The target is a lysozyme inhibitor LprI family protein from Pseudomonas viridiflava.

Target sequence: MRKGRKNTADARLNDSYKKLIARAQRQYRSDARLGDEFKAKLKESQRAWLKLRDTNCPLEAFEIEVGQAAYLTTINNCVAGMSLERAAYLDKVLPDI

Starting binder: MSEKAKNLLEMMLNLMDDDDDIEDVKEDFKNSAKIKGIDDEDDLKEILEIAKIYLKKLKEKKQ

This is the structural model for those sequences.
């Protein structure tokens, strides 16, 4: 079985983010100021989301000792799940016309 | 570089701004790398160096 569903989730998130930037560039090509504002707000939102993920996942594993395999499994599942959900959300922001 | 480290680097570069402080960037990266289980010291050093160079380039374009 191929390893890397967790790696695939991060790659999926990066792809969704880049595609959204590209959509914004296309949709706001006649209004660079608005396009720049959209991209700045998106980046701010994404930075906040990343902080949320990286603090939430240790919380989900709180009662598991860090050296145990179940700790890493819980962290990895949380990271993958949150990242796939975020990617799906980003795919729906600013849909193509 | 491992696939995990490559994906984290890409995420970091996508989110950096020209007004970021390099020490804050390093701390955020180290926290995310810890969560992701990235513990290869050579990969960590390479990523931090790339981020530092990229931040410098962003600041130079701001002028």
């Amino acid at each position: 079985m191929r390893k890397g569903r967790k790696n695939t989730a991060d790659a999926r998130l990066n792809d969704s983010y880049k595609k959204l930037i590209a959509r914004a560039q296309r949709q706001y090509r006649s209004d660079a100021r608005l396009g720049d504002e959209f991209k700045a707000k998106l980046k701010e939102s994404q930075r906040a989301w990343l902080k949320l993920r990286d603090t939430n996942c240790p919380l989900e594993a709180f009662e598991i000792e860090v050296g145990q395999a179940a700790y890493l499994t819980t962290i990895n599942n949380c990271v993958a799940g949150m990242s796939l959900e975020r990617a799906a959300y980003l795919d729906k922001v600013l849909p193509d016309i | 570089m491992s696939e995990k480290a490559k994906n984290l680097l890409e995420m970091m570069l996508n989110l950096m701004d020209d007004d970021d402080d390099i020490e804050d960037v390093k701390e955020d990266f180290k926290n995310s790398a810890k969560i992701k289980g990235i513990d290869d010291e050579d990969d960590l050093k390479e990523i931090l160096e790339i981020a530092k160079i990229y931040l410098k380039k962003l600041k130079e374009k701001k002028q």

Every structure and every effect on binding here is a computational prediction, not a measurement.

## Round 1: E10L

How would you characterise the impact of E10L, in the binder's first helix, on the bound state?

Prediction: The bound state is destabilised. Binder E10 rests against target N14 and forms a salt bridge with target K18. Leucine keeps only the first contact, so the cost may lie in putting a nonpolar side chain among polar neighbours. The starting design remains the current lead.

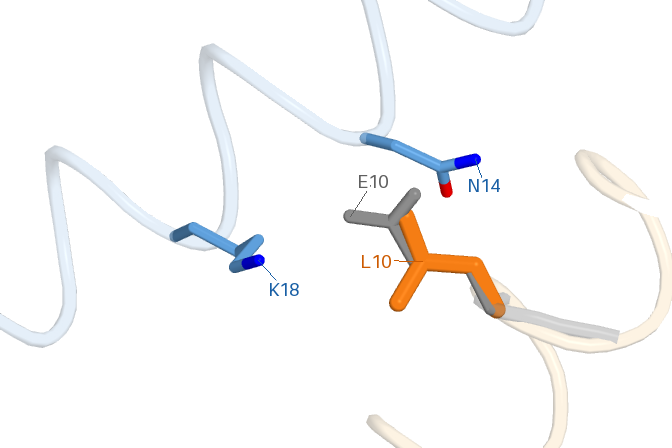
E10L beside target N14 and K18, with the old side chain gray, the new one orange and target residues blue. These views use one predicted model apiece and draw its polar contacts as dashes; the text follows the consensus of the predictions, so the two can differ.

## Round 2: M16I

Is M16I, in the binder's loop, expected to raise or lower affinity?

Prediction: Expected to do neither, so the current lead stays. Both residues hydrogen-bond to target K43 through the backbone, which may explain the tolerance. Binder M11 loses contact with target L50 at no evident cost.

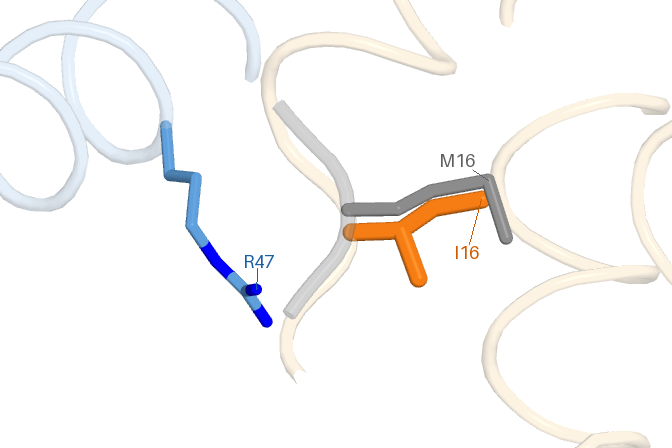
M16I near target R47.

## Round 3: M11S

Is binding preserved with M11S, in the first helix?

Prediction: No, it's reduced. Binder M11 lies against target L50, while the short, polar serine only grazes target N14 and L50. Lost hydrophobic bulk probably outweighs a new contact between binder K4 and target N7. Methionine stays.

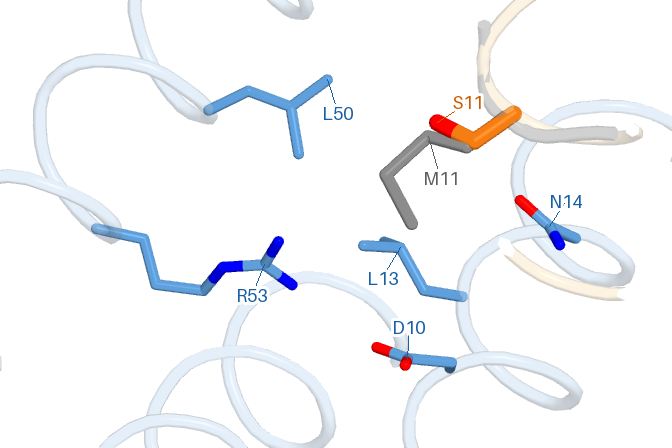
M11S among target L13, N14 and L50.

## Round 4: E3R, L15K, D20E

Up, down or flat: how do E3R, L15K and D20E together affect binding?

Prediction: Sharply down, and the variant cannot be placed reliably on the target. In the current lead, binder L15 nestles against target Y17, Q46 and R47, binder D20 pairs with target R47, and binder E3 is peripheral. A lysine beside that arginine could be repelled, but no single mutation can be blamed. All are dropped.

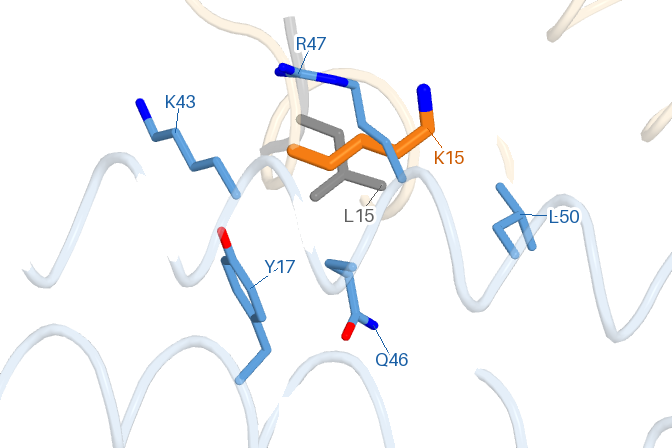
L15K with target Y17, Q46 and R47.

## Round 5: L15F, D28P, I35L

Where do L15F, D28P and I35L together belong: stronger binder, weaker binder or no change?

Prediction: Weaker binder, so none is kept. Binder F15 trades packing against target R47 for L50, and binder L35 adds target I75. Proline removes binder D28's salt bridge to target K51 and may strain the second helix. Binder N14 gains contacts while M11 loses one, leaving the cause uncertain.

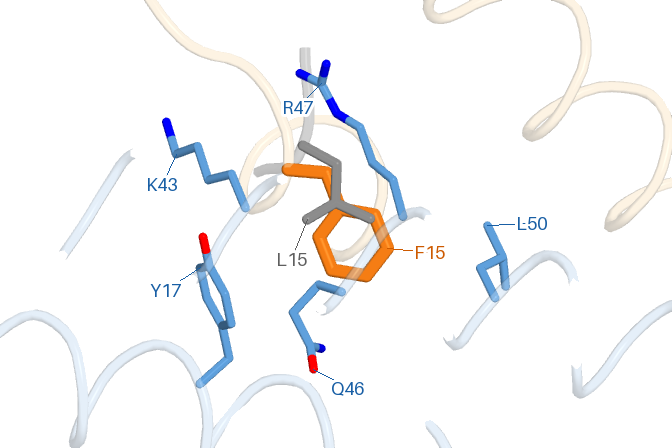
L15F with target Y17, Q46, R47 and L50.

## Round 6: E3L

What does E3L, early in the first helix, do to the bound state?

Prediction: The bound state is essentially unaltered. Glutamate only brushes target N7, and leucine only brushes target K6 and T8. This position seems too peripheral to matter much, and the current lead stands.

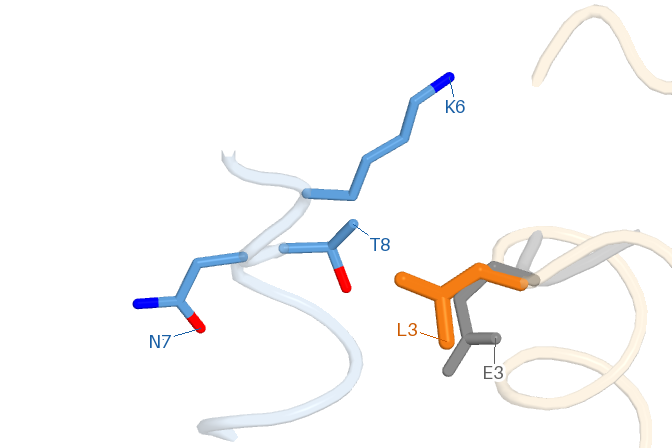
E3L near target K6, N7 and T8.

## Round 7: L15M

Is L15M expected to be affinity-enhancing or affinity-reducing?

Prediction: Expected to be reducing. Methionine retains target Q46 and R47, including the backbone hydrogen bond, but loses target Y17. Branched leucine may fit that aromatic ring better than a flexible, unbranched chain does. Leucine stays.

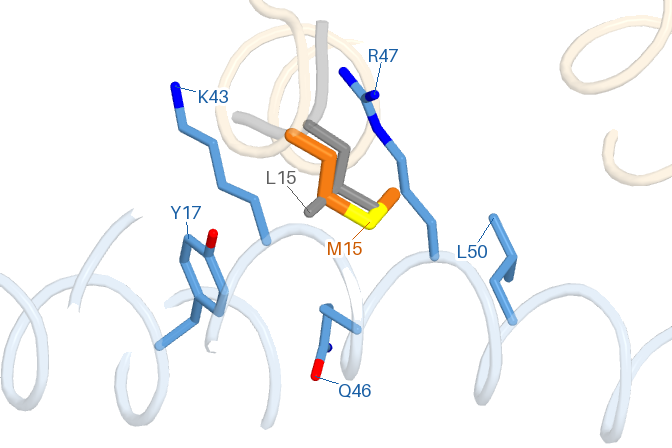
L15M with target Y17, Q46 and R47.

## Round 8: D17K

Does the loop mutation D17K preserve binding?

Prediction: Preserved and improved. Binder D17 forms salt bridges with target K43 and R47. Lysine pairs with target E44 instead and lies along E44 and R47, while binder K36 adds packing against target D10. Lysine's reach apparently outweighs the like charge of nearby target R47. D17K joins the current lead.

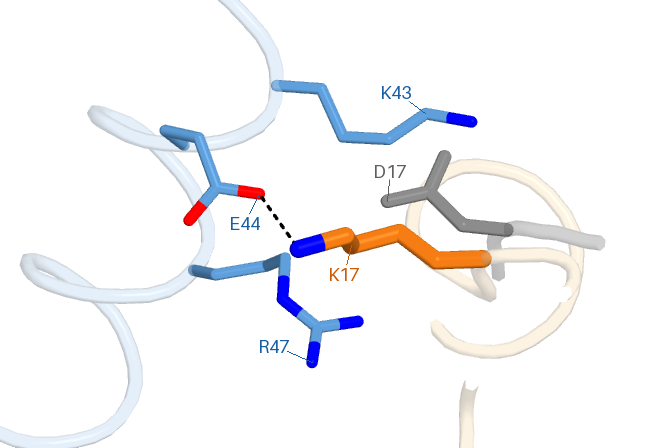
D17K with target K43, E44 and R47.

## Round 9: K4L, M16F, K17R

Does binding go up, go down or stay flat with K4L, M16F and K17R?

Prediction: Down, so the current lead is unchanged. Binder L4 still touches target N7, F16 keeps the backbone bond to target K43, and R17 keeps the salt bridge to target E44. Packing shifts from target E44 to K43, and binder K36 loses its packing against target D10. These small differences do not clearly explain the result.

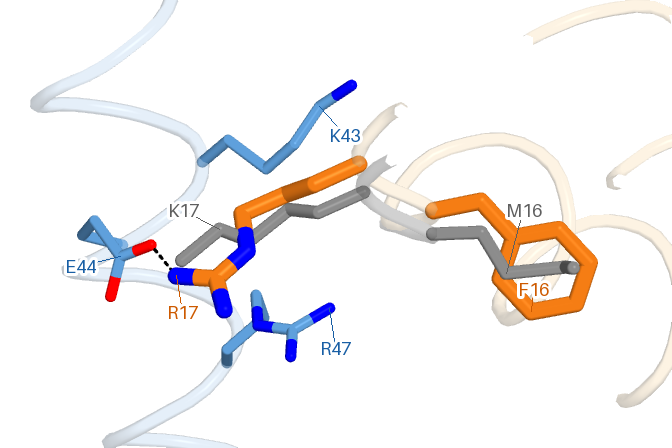
K17R and M16F with target K43, E44 and R47.

## Round 10: N14M

Does N14M, in the binder's first helix, give a stronger binder, a weaker binder or no change?

Prediction: Stronger binder. The asparagine leans only on target Y17, whereas methionine spans target N14, Y17 and K18. Target N14 also gains a hydrogen bond from binder E10 and packing from binder M11. The longer nonpolar chain probably covers this surface more fully. N14M is carried forward.

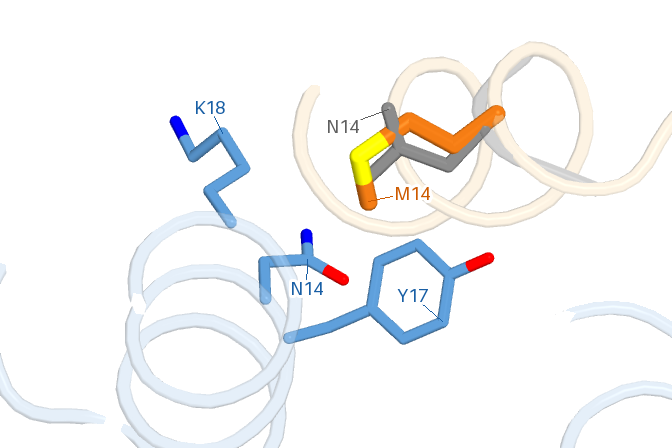
Binder mutation N14M with target N14, Y17 and K18.

## Round 11: E10F, L15M, K17R

How does the bound state respond to E10F, L15M and K17R?

Prediction: It is greatly destabilised. Binder F10 loses the hydrogen bond to target N14 and the salt bridge to target K18. Binder M15 exchanges target Y17 for L50, R17 still pairs with target E44, and binder M14 slips off target N14 and K18. Losses along the first helix may add up, and the set is discarded.

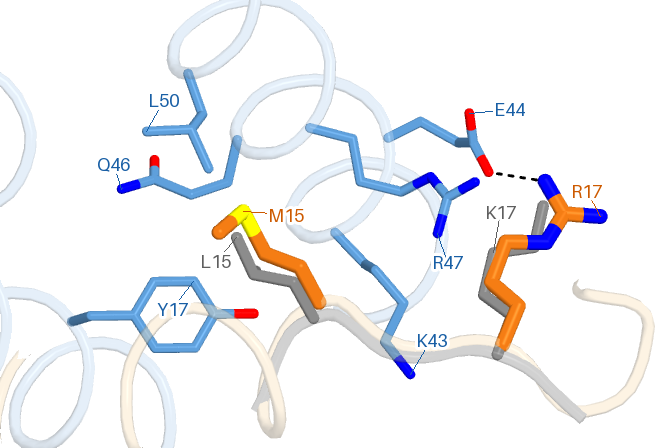
L15M and K17R with target Y17, E44, R47 and L50.

## Round 12: D28G, S32E, I35V

Should D28G, S32E and I35V, all in the second helix, enhance or reduce affinity?

Prediction: Neither, and the current lead stays. Glycine gives up the salt bridge to target K51. Glutamate replaces serine's hydrogen bond to target D54 with a salt bridge to target R53, though it sits near D54's like charge. Valine meets target I75 rather than D54 and P58. Gains and losses may cancel.

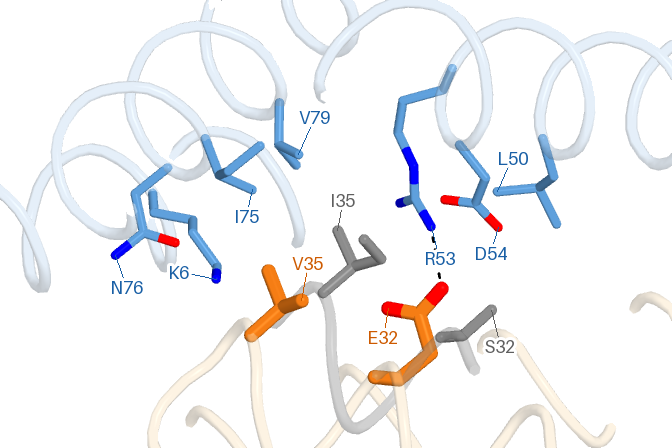
I35V and S32E with target R53, D54 and I75.

## Round 13: I35V

Is binding preserved with I35V alone?

Prediction: Yes, essentially preserved. Valine is one carbon smaller than isoleucine yet touches the same target residues, D54 and P58, so that carbon seems dispensable. The current lead is retained.

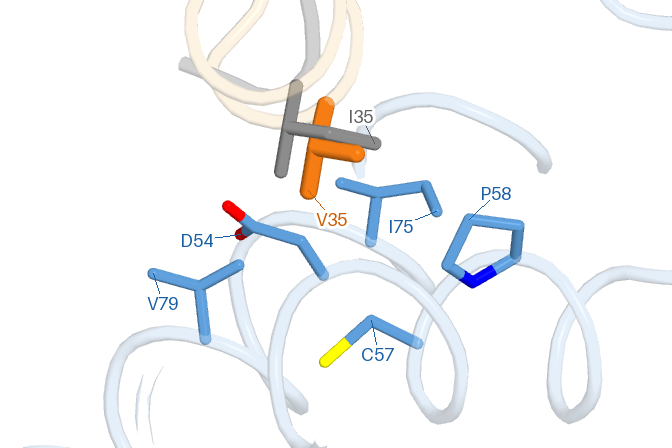
I35V with target D54, P58 and I75.

## Round 14: M16A

Up, down or flat: where does M16A take binding?

Prediction: Down, so methionine stays. The backbone bond to target K43 survives, and the contacts offer no explanation. Since isoleucine is tolerated, the binder's loop may need some bulk here to hold its shape.

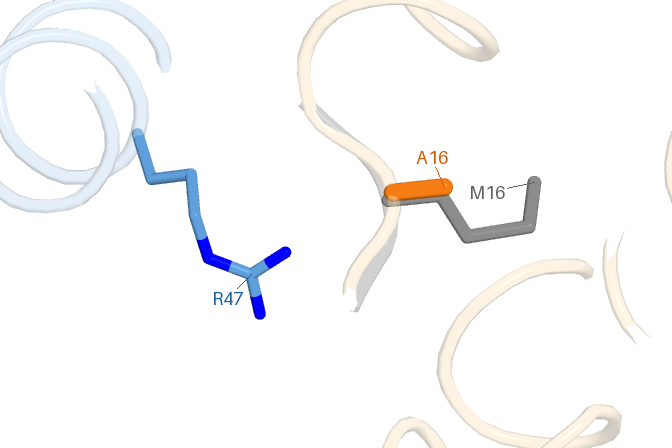
M16A near target R47.

## Round 15: N31L

Which bin suits N31L, in the second helix: stronger binder, weaker binder or no change?

Prediction: No change. Asparagine scarcely reaches target D54, while leucine settles against it. A nonpolar contact with a charged residue may be worth little by itself, and the current lead stands.

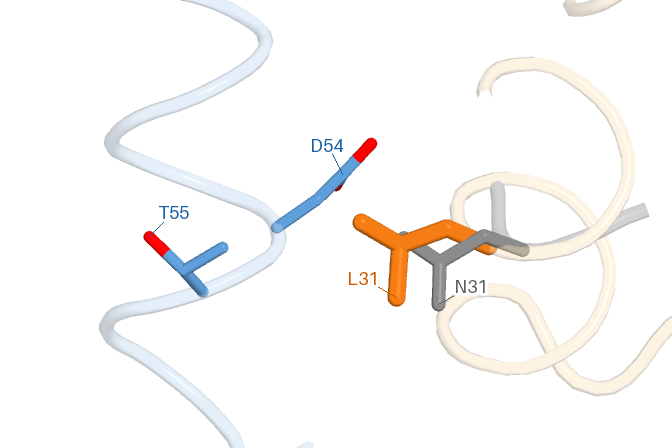
N31L with target D54 and T55.

## Round 16: M11D, S32A, K36R

How would you describe the effect of M11D, S32A and K36R on the bound state?

Prediction: It is severely destabilised, with no dependable binding arrangement. In the current lead, binder M11 contacts target L13, N14 and L50, S32 hydrogen-bonds to target D54, and K36 pairs with target D10. Burying aspartate between leucines is plausibly costly, and alanine cannot make serine's side-chain bond, but the effects cannot be separated. None is kept.

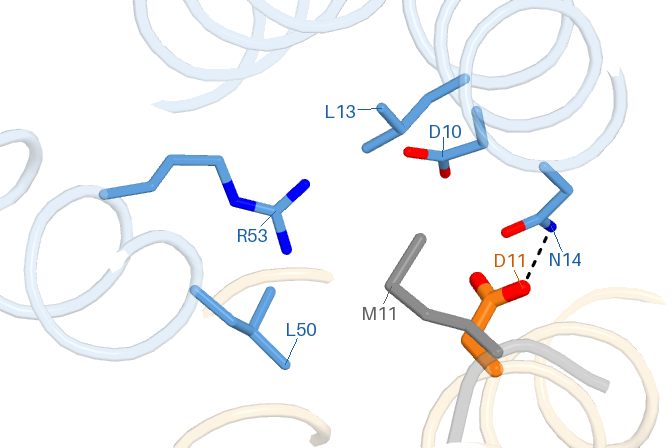
M11D with target L13, N14 and L50.

## Round 17: N31L, I35V, K36M

Are N31L, I35V and K36M together expected to enhance or reduce affinity?

Prediction: Expected to enhance it. Binder L31 rests on target D54, and V35 holds target D54 and P58. Binder M36 still lies against target D10 without the salt bridge, while binder N7 gains a hydrogen bond to that aspartate. N31L and I35V are each neutral alone, so the gain may come from K36M or from the combination. All three enter the current lead.

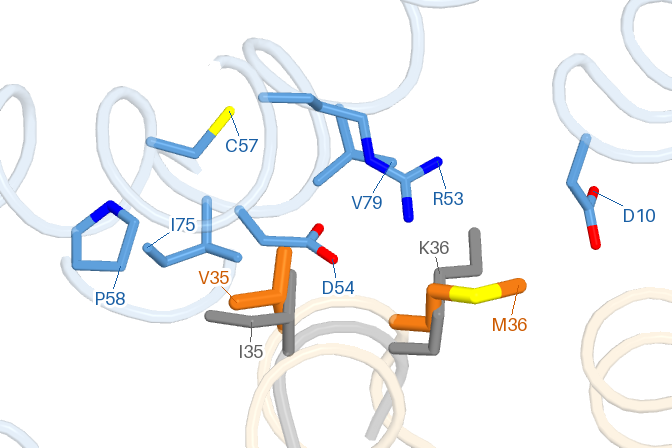
I35V and K36M with target D10, D54 and P58.

## Round 18: K17W, D20Y, S32K

Is binding up, down or flat with K17W, D20Y and S32K?

Prediction: Far down, with the binder in a different orientation. The loop's salt bridges to target E44 and R47 disappear. Binder W17 now meets target Y17, Q46 and L50, Y20 meets target L50, and K32 pairs with target D54. The aromatic rings may draw the loop toward a more hydrophobic patch, though no mutation is isolated. The set is dropped.

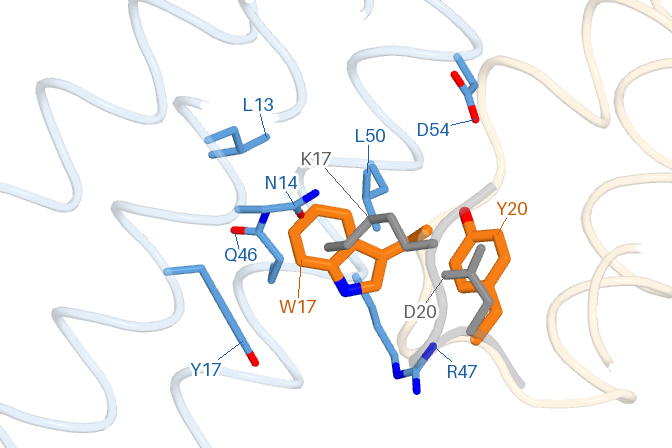
K17W and D20Y near target Y17, Q46, R47 and L50, with the old binder laid onto the new pose.

## Round 19: E10Q

Would you sort E10Q as a stronger binder, a weaker binder or no change?

Prediction: No change, so glutamate stays. Glutamine loses the salt bridge to target K18 but keeps the hydrogen bond to target N14. Alongside E10L, tried on an earlier lead, this suggests that polarity matters more here than charge.

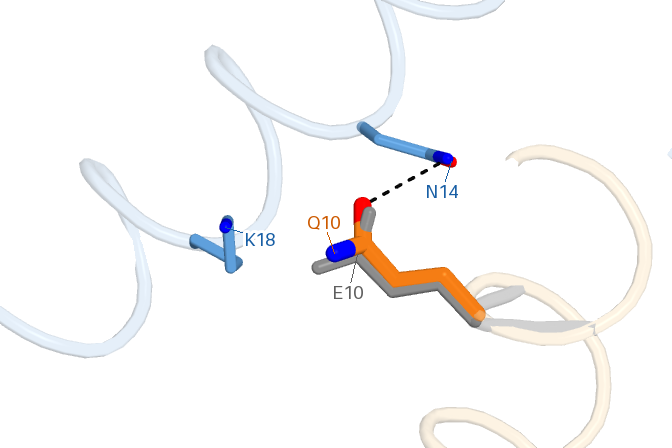
E10Q with target N14 and K18.

## What this target wants

The best design carries N14M, D17K, N31L, I35V and K36M. It is predicted to bind far better than the starting design, with a confidently modelled interface.

Final binder: MSEKAKNLLEMMLMLMKDDDDIEDVKEDFKLSAKVMGIDDEDDLKEILEIAKIYLKKLKEKKQ

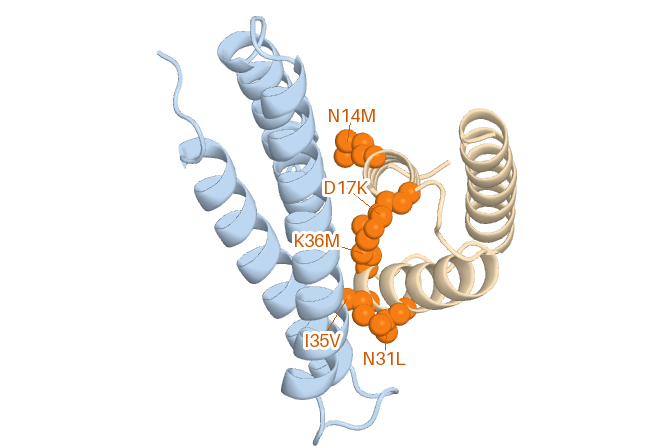
The final complex, with the target pale blue, the binder pale orange and side chains that differ from the start as orange spheres.

In the binder's first helix, the predictions favor a hydrophobic cluster: M11 against target N14 and L50, M14 across target N14, Y17 and K18, and L15 against target Y17, Q46 and R47. Polar residues flank it, with binder N7 bonding to target D10 and glutamate or glutamine at position 10 bonding to target N14.

In the binder's loop, they favor methionine or isoleucine at 16 and lysine at 17, reaching target E44. Binder D20 pairs with target R47, though it is never changed alone. The second helix appears more forgiving: polar contacts at 28 and 32 can be rearranged, and nonpolar L31, V35 and M36 are favored as a set against target D54, P58 and D10.

The predictions argue against leucine at binder position 10, small residues at 11 or 16, and methionine at 15. Combined mutations also caution, less directly, against charges at 11 or 15, proline in the second helix, and large aromatics at 17 and 20.